The starting design is an 85-residue minibinder modelled against a leucine-rich repeat protein soc-2 homolog from Ditrysia. It lays its fifth strand alongside a strand of the target and rests its helix on the neighbouring loops and short helix.

Target sequence: MDYGKIANNVLHWNYRGFTEFPLQCLHGEEDEITDIYLKENLISRIPSDIGKLNNLESLYLSGNDITELPREISKLTRLKCLDLSGNRLQYIPDEIGEVRNLKFLILDENEVCELPLRIAELRMLRYLSVCGNHVVDMVCF

Starting binder: MEEIKIVKEDDGSLKLDAKVSDDNKLKMKIEPDEEDEDYYKIKAKISYKDSEIDMNIDASKDDKKQIKNAIEIVVKKFKNIAKED

Predicted complex (target, then binder):
Amino acid sequence: MDYGKIANNVLHWNYRGFTEFPLQCLHGEEDEITDIYLKENLISRIPSDIGKLNNLESLYLSGNDITELPREISKLTRLKCLDLSGNRLQYIPDEIGEVRNLKFLILDENEVCELPLRIAELRMLRYLSVCGNHVVDMVCF
Amino acid sequence: MEEIKIVKEDDGSLKLDAKVSDDNKLKMKIEPDEEDEDYYKIKAKISYKDSEIDMNIDASKDDKKQIKNAIEIVVKKFKNIAKED
């Protein structure tokens, strides 16, 4: 896998064919990263170690195969922009409400049927989109 | 002082306007989804002082729980915004 070069605290990883979130490439540099672009890869899981990216401000993961958002998202207290559109999420953890600086939350084209009420605690929120989450069988859950 | 207006439109959509003050307003529209007839789009705009929040949520027409969940999040956010100041 070609991980590319880190430039200006931004990781440009769109369209790389990654099957795993390439967090291991960052050991020793976690505090430097502010923006991660991972659009249109093949990632199925966000590791719980995502919480080590203390200065992360933007995380773009649209067009992957992600099934879960870990509760360690709550550790990303500087995160302003989270785009998870076009994934396979069924649930959003309540801990999303602890991402105090979140301004943009994009959850379009997933499988989320019920949103956590703690989204209303996001004091900096400017934009929420949860369109195209058309779950076929609500009775089974 | 609060004002609450609810208006049903000819196309079956529902508009809800709530006003706590000139600086604290909610406008919400629940309308049929043009791309999927089995769904509503719930669109909300919350204005508080110089801030504006846009919320867009789909909900199944046949699942009142989804509709209630979306509305509850919007209303709760509207109620919370002045408290967070």

The binder's Asp54, Asn56 and Asp58 make backbone hydrogen bonds with the target's Arg126, Leu128 and Val130. Between them, Met55 and Ile57 face a patch of target leucines and valine. The binder's helix runs from the target's Cys113 to Ala120, while its Asp36, Tyr39 and Asp58 gather around the target's His134.

All structures and outcomes here are computed, so each effect reflects how a model rates the interface and none has been measured. Each mutant is built on the current lead, initially the starting design.

## Mutant 1: I57K, E72W

This variant, assessed against the target, gives a large loss in predicted affinity. The model cannot place it reliably, so there are no new contacts to read. In the lead, the binder's Ile57 packs against the target's Leu115, Leu128 and Val130, and helix residue Glu72 lies on target Leu117. Burying a charged lysine among those hydrocarbon side chains is the likelier problem, though the bulky tryptophan could contribute.

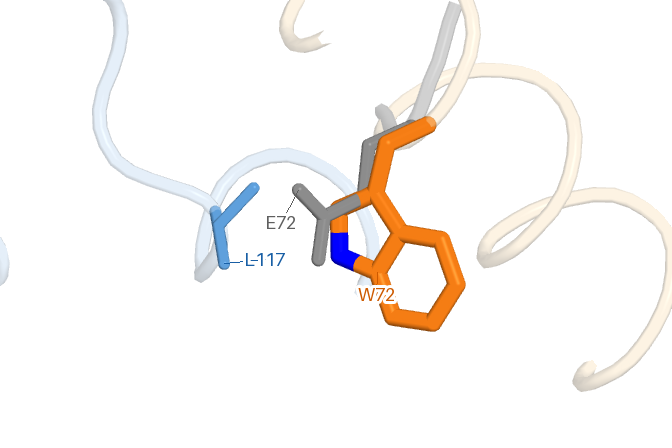
E72W near target Leu117, overlaid on the earlier design's pose, with the old side chain gray, the new one orange and target residues blue. Dashes in these pictures mark polar contacts in a single prediction; the text follows the consensus of the predictions, so the two can differ.

## Mutant 2: D33P, Y39R, I57K

In this variant, the modelled interaction is greatly weakened, again without a dependable pose. The binder's Asp33 only grazes target His134 in the lead, whereas Tyr39 packs against it and hydrogen bonds to the backbone of target Val135. Losing the tyrosine may matter, but I57K is common to both mutants so far, which suggests that position 57 needs to stay nonpolar.

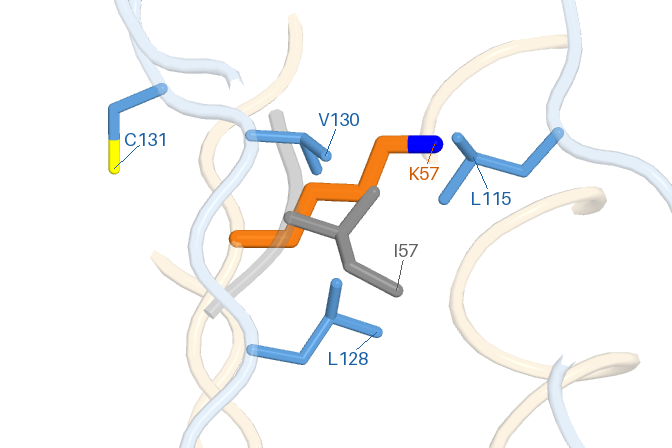
I57K beside target Leu115, Leu128, Val130 and Cys131.

## Mutant 3: D54E, E72F

The variant shows essentially unchanged predicted binding, and the lead stays. On the binder's strand, Glu54 keeps the backbone bonds to target Arg126 and Leu128 and the contact with Tyr127. Phe72 rests on target Leu117 as the glutamate does. Backbone pairing can survive a change of side chain, and an aromatic ring at 72 brings no evident benefit here.

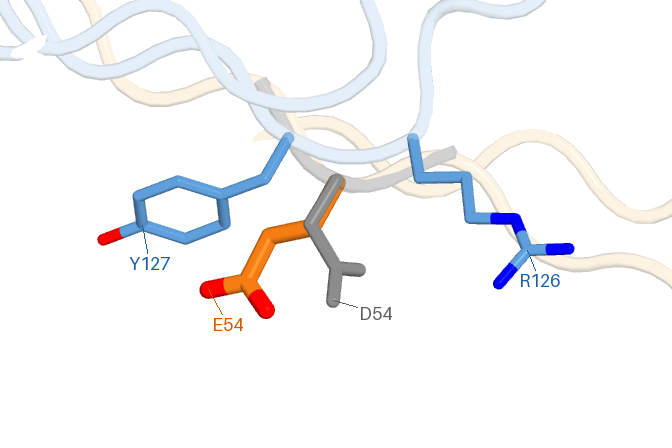
D54E next to target Arg126 and Tyr127.

## Mutant 4: N80V, E84Y

Introducing these edits decreases the computed affinity. The binder's Asn80, late in the helix, hydrogen bonds to the backbone of target Ala120. A valine side chain cannot do that and hardly reaches the alanine. Tyr84 lies against target Arg123 as Glu84 does, but without the complementary charge. Binder Lys77 picks up a bond to the Ala120 backbone, while Ile73 loses contact with target Ile119. Either edit could be responsible.

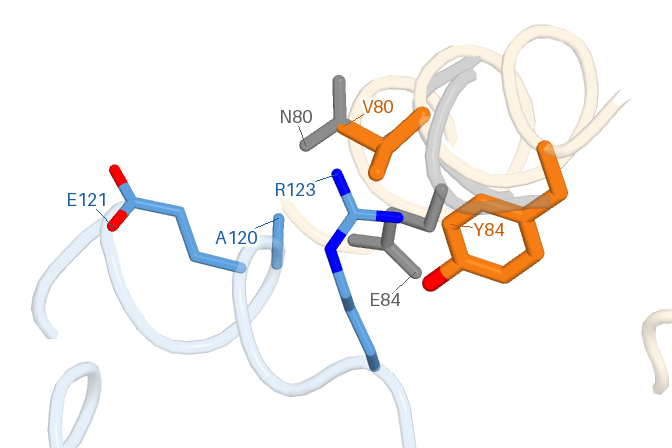
N80V and E84Y with target Ala120, Glu121 and Arg123.

## Mutant 5: N56Y, D58E, E72I

Relative to the current lead, these edits weaken the predicted association. The binder's Tyr56 keeps its strand pairing and adds packing on target Tyr127. Glu58 retains the aspartate's bonds and also leans on target His134, and Ile72 still meets target Leu117. Elsewhere, binder Asp54 loses Tyr127 and Lys76 loses target Ala120. The tyrosine may simply displace its neighbour from Tyr127, but the contacts do not single out a cause.

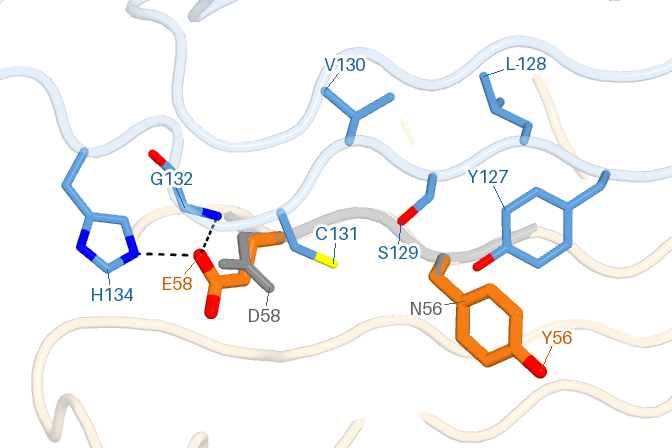
N56Y and D58E along the target stretch from Tyr127 to Gly132, with His134.

## Mutant 6: D54L, S60K

Assessed against the target, this variant gives a gain in predicted affinity and becomes the current lead, carrying both edits forward. The binder's Leu54 has the same partners as the aspartate: backbone bonds to target Arg126 and Leu128, and packing on Tyr127. Leucine plausibly suits that aromatic ring better than an acid does, and it is also more at home in a strand. Position 60 makes no lasting target contact with either side chain, though an indirect effect cannot be excluded.

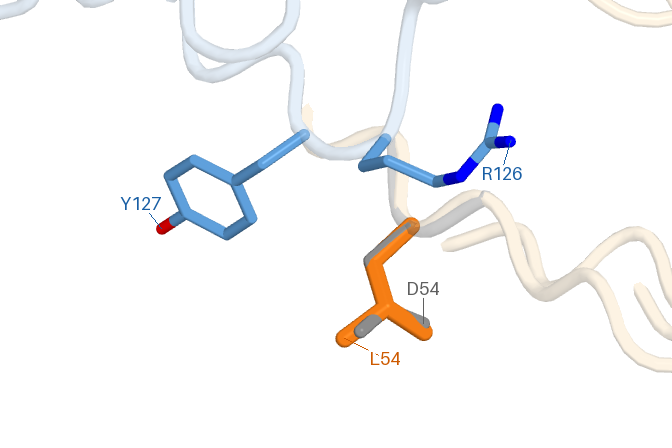
D54L next to target Arg126 and Tyr127.

## Mutant 7: N56K, D58V, E84A

In this variant, the computed interaction is much weaker. The binder's Lys56 adds a hydrogen bond to target Tyr127 and packs on Tyr127 and Cys131. Val58 keeps the backbone bond to target Val130 and touches Cys131 and Asn133, but gives up the aspartate's hydrogen bonds to Gly132 and His134. Ala84 lets go of target Arg123.

The changes spread further. Binder Asp33 replaces Asp36 as a hydrogen-bond partner of His134, Glu35 ends up near the like-charged target Glu109, and Glu72 leaves Leu117. Disruption around His134 is a reasonable suspect, among several.

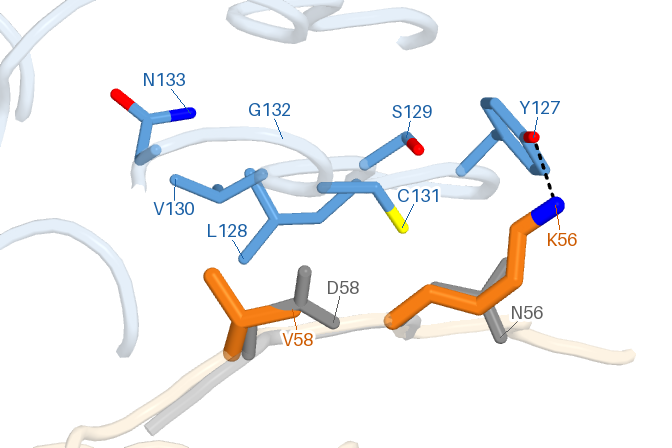
N56K and D58V along the target stretch from Tyr127 to Asn133.

## Mutant 8: N56L, K76M, K77M

The variant shows better predicted binding and takes over as the current lead with all three edits. On the binder's strand, Leu56 preserves the pairing and adds packing on target Tyr127. On the helix, Met76 reaches target Leu117 as well as Ala120. Met77 trades the lysine's hydrogen bond to the Leu122 backbone for packing on target Leu122 and Leu125, while keeping Ala120.

Methionine is long and flexible like lysine but uncharged, which should suit this leucine-rich surface. The binder's tail also rearranges: Glu84 releases target Arg123, Asn80 and Lys83 bond to it through their backbones, and Asp85 forms a salt bridge with it. Credit belongs to the set, especially since tyrosine and lysine at 56 also reach Tyr127 in mutants that fare worse.

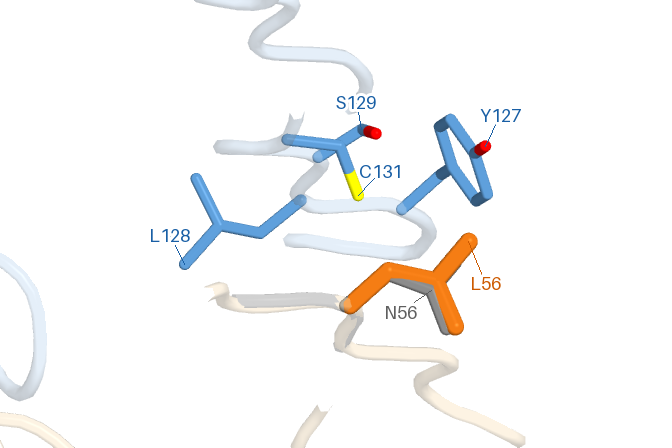
N56L with target Tyr127, Leu128, Ser129 and Cys131.

## Mutant 9: Y48D, D58V

Introducing this pair sharply decreases the predicted affinity. The binder's Val58 again stays paired with target Val130 but loses the bonds to Gly132 and His134. In the tail, Lys83 and Asp85 lose target Arg123. New packing by binder Leu56 on Ser129, Ile57 on Val130 and Ile81 on Arg123 evidently does not compensate. Position 48, on the fourth strand, has no stable target contact, so any harm from Y48D presumably acts through the binder's own fold.

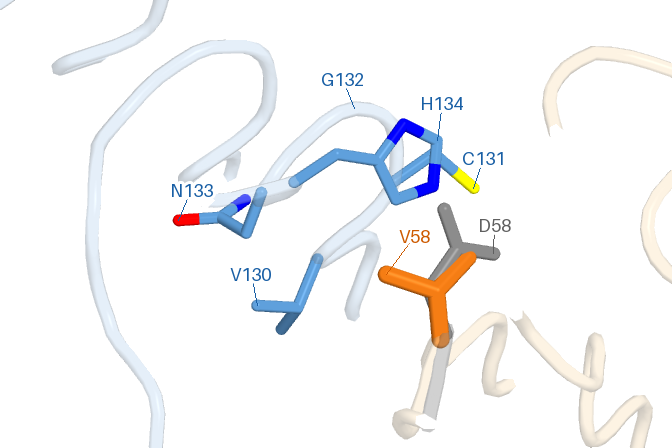
D58V with target Val130, Cys131, Gly132, Asn133 and His134.

## Mutant 10: S51G, M55K

Relative to the current lead, these edits greatly weaken the modelled association, and no trustworthy pose emerges. In the lead, the binder's Ser51 has no consistent contact with the target, while Met55 packs on target Leu128. Lysine would put a charge on the same nonpolar face of the strand as Ile57. That seems the likelier cause, although glycine could also loosen the strand.

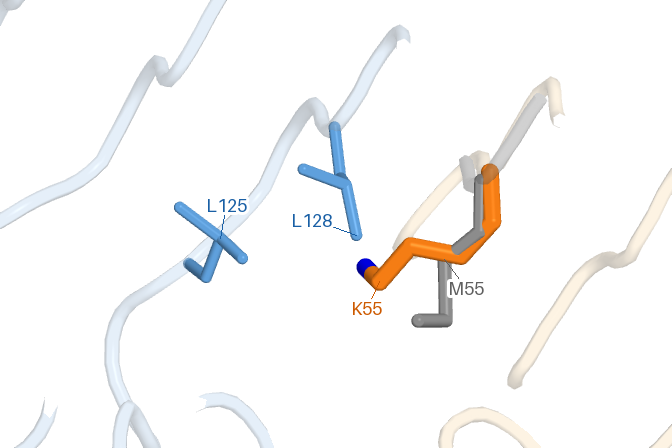
M55K near target Leu125 and Leu128.

## Mutant 11: M55K, D58V

Assessed against the target, the variant gives a large loss in computed affinity, and its placement is uncertain. The edits replace both the binder methionine that covers target Leu128 and the aspartate that bonds to Gly132 and His134. Earlier D58V mutants still dock in a defined way, so the loss of the pose points more toward Lys55.

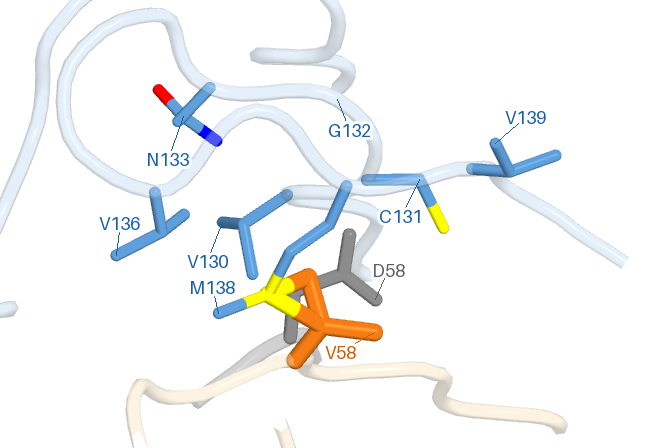
D58V with target Val130 to Asn133, plus Val136, Met138 and Val139.

## Mutant 12: M55K, A70L, I71A

In this variant, the predicted interaction is severely weakened, with no reliable binding arrangement. The binder's Ala70 and Ile71 sit in the helix without steadily touching the target, so enlarging one and shrinking the other could disturb internal packing. Only M55K directly alters an established contact, the one with target Leu128.

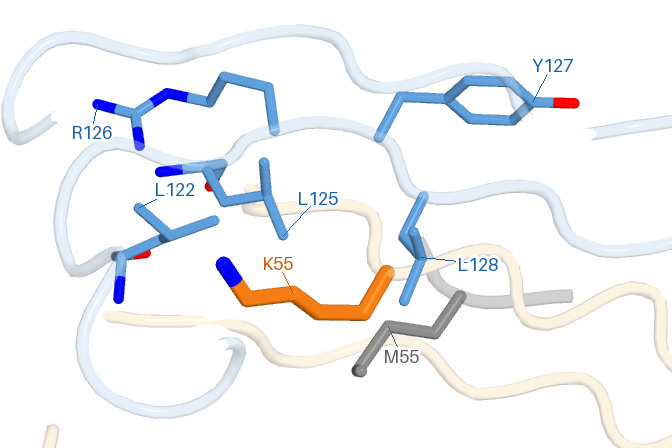
M55K overlaid on the earlier design's pose, with target Leu122 and Leu125 to Leu128.

## Mutant 13: M55K, E84A

The variant shows far poorer predicted binding, and the model settles on no convincing pose. In the current lead, the binder's Glu84 only brushes target Arg123, so alanine should remove little. That strengthens the inference that the cost comes from putting lysine against target Leu128.

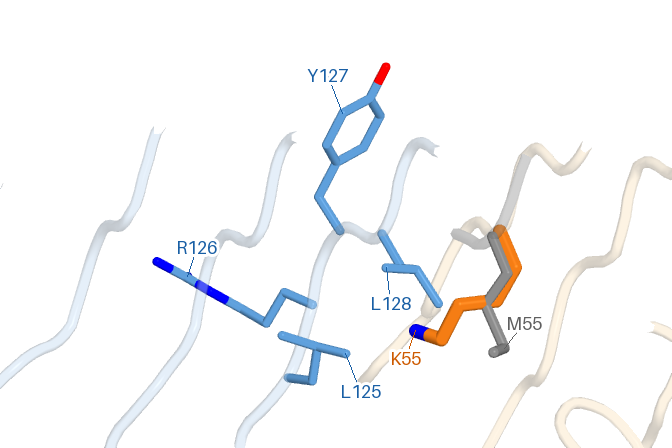
M55K facing target Leu125, Arg126, Tyr127 and Leu128.

## Mutant 14: E34D, M55K

Introducing these edits greatly decreases the modelled affinity and leaves the docking unresolved. E34D merely shortens an acidic side chain in a binder loop with no persistent target contact. With so mild a partner, this is good evidence that M55K is enough to disrupt the predicted interface.

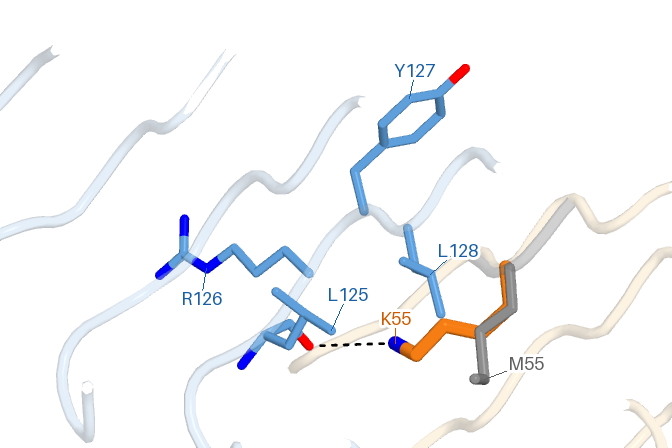
M55K beside the target stretch from Leu125 to Leu128.

## Mutant 15: D17R, M55K, E72Q

Relative to the current lead, this combination weakens the predicted association by a wide margin, again with no credible pose. D17R reverses a charge on the binder's second strand, which has no steady contact there, and E72Q neutralises the residue lying on target Leu117. Neither offsets the apparent cost of Lys55, and their own effects cannot be read.

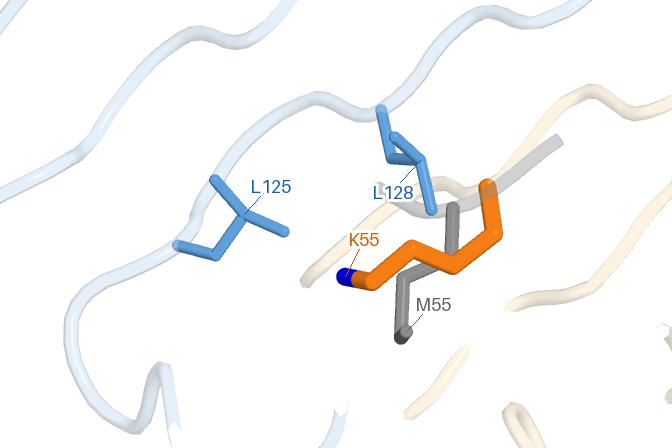
M55K with target Leu125 and Leu128.

## Mutant 16: M55K, D58V, K83A

Assessed against the target, this variant gives a steep loss in predicted affinity and cannot be positioned with confidence. The binder's Lys83 bonds to target Arg123 through its backbone, which alanine could in principle do too. Removing the Met55 packing on Leu128 and the Asp58 bonds to Gly132 and His134 is the more plausible explanation.

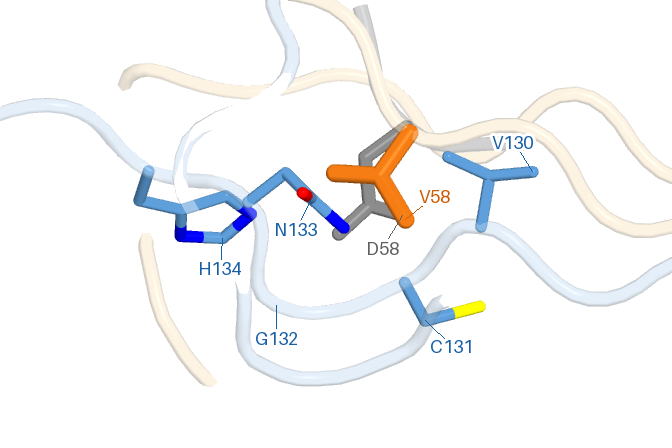
D58V overlaid on the earlier design's pose, with target Val130 to His134.

## Mutant 17: D58V, I81V

In this variant, the computed interaction is weakened, so the lead stays. The binder's Val58 keeps its backbone bond to target Val130 and touches Asn133, but loses Cys131, Gly132 and His134. As in mutant 7, binder Asp33 takes over the His134 bond from Asp36, and Glu35 approaches target Glu109. Binder Lys65 gains packing on target Glu114. Since I81V removes only a marginal contact with Arg123, this is the clearest sign that valine at 58 carries a cost.

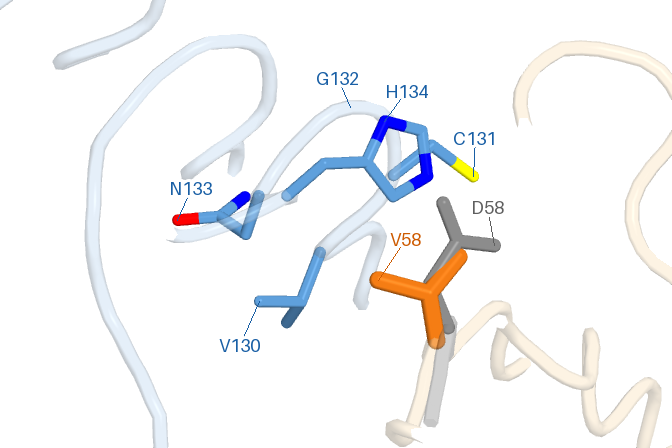
D58V beside the target stretch from Val130 to His134.

## What this target wants

The best design overall is mutant 8, which carries D54L, N56L, S60K, K76M and K77M. It is predicted to bind better than the starting design, and the model is confident in its interface.

Final binder: MEEIKIVKEDDGSLKLDAKVSDDNKLKMKIEPDEEDEDYYKIKAKISYKDSEILMLIDAKKDDKKQIKNAIEIVVMMFKNIAKED

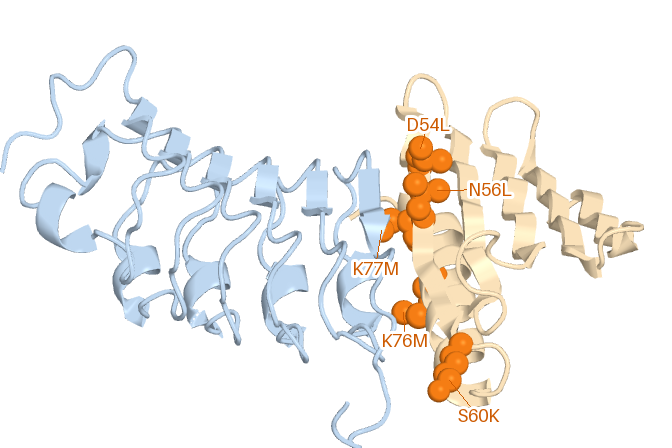
The whole final complex, with the target pale blue, the binder pale orange and side chains that differ from the start as orange spheres.

The predictions favor a binder strand that pairs through positions 54, 56 and 58 with the target's Arg126, Leu128 and Val130. Its side chains should be nonpolar from 54 to 57: leucines at 54 and 56 against target Tyr127, and Met55 and Ile57 against the Leu115 and Leu128 patch. At 58 they favor keeping aspartate, which bonds to target Gly132 and His134, with binder Asp36 and Tyr39 alongside.

On the helix, the favored design puts Ile73, Met76 and Met77 over the target's leucines and Ala120, though the methionines are only tested together with N56L. It keeps a polar end, with Asn80 bonding to the Ala120 backbone and Asp85 pairing with target Arg123. Position 72 shows no clear gain from becoming hydrophobic.

Above all, the predictions argue against lysine at 55 or 57, since every mutant carrying either loses a reliable pose. They also disfavor valine at 58, where backbone pairing alone does not appear to replace the polar bonds.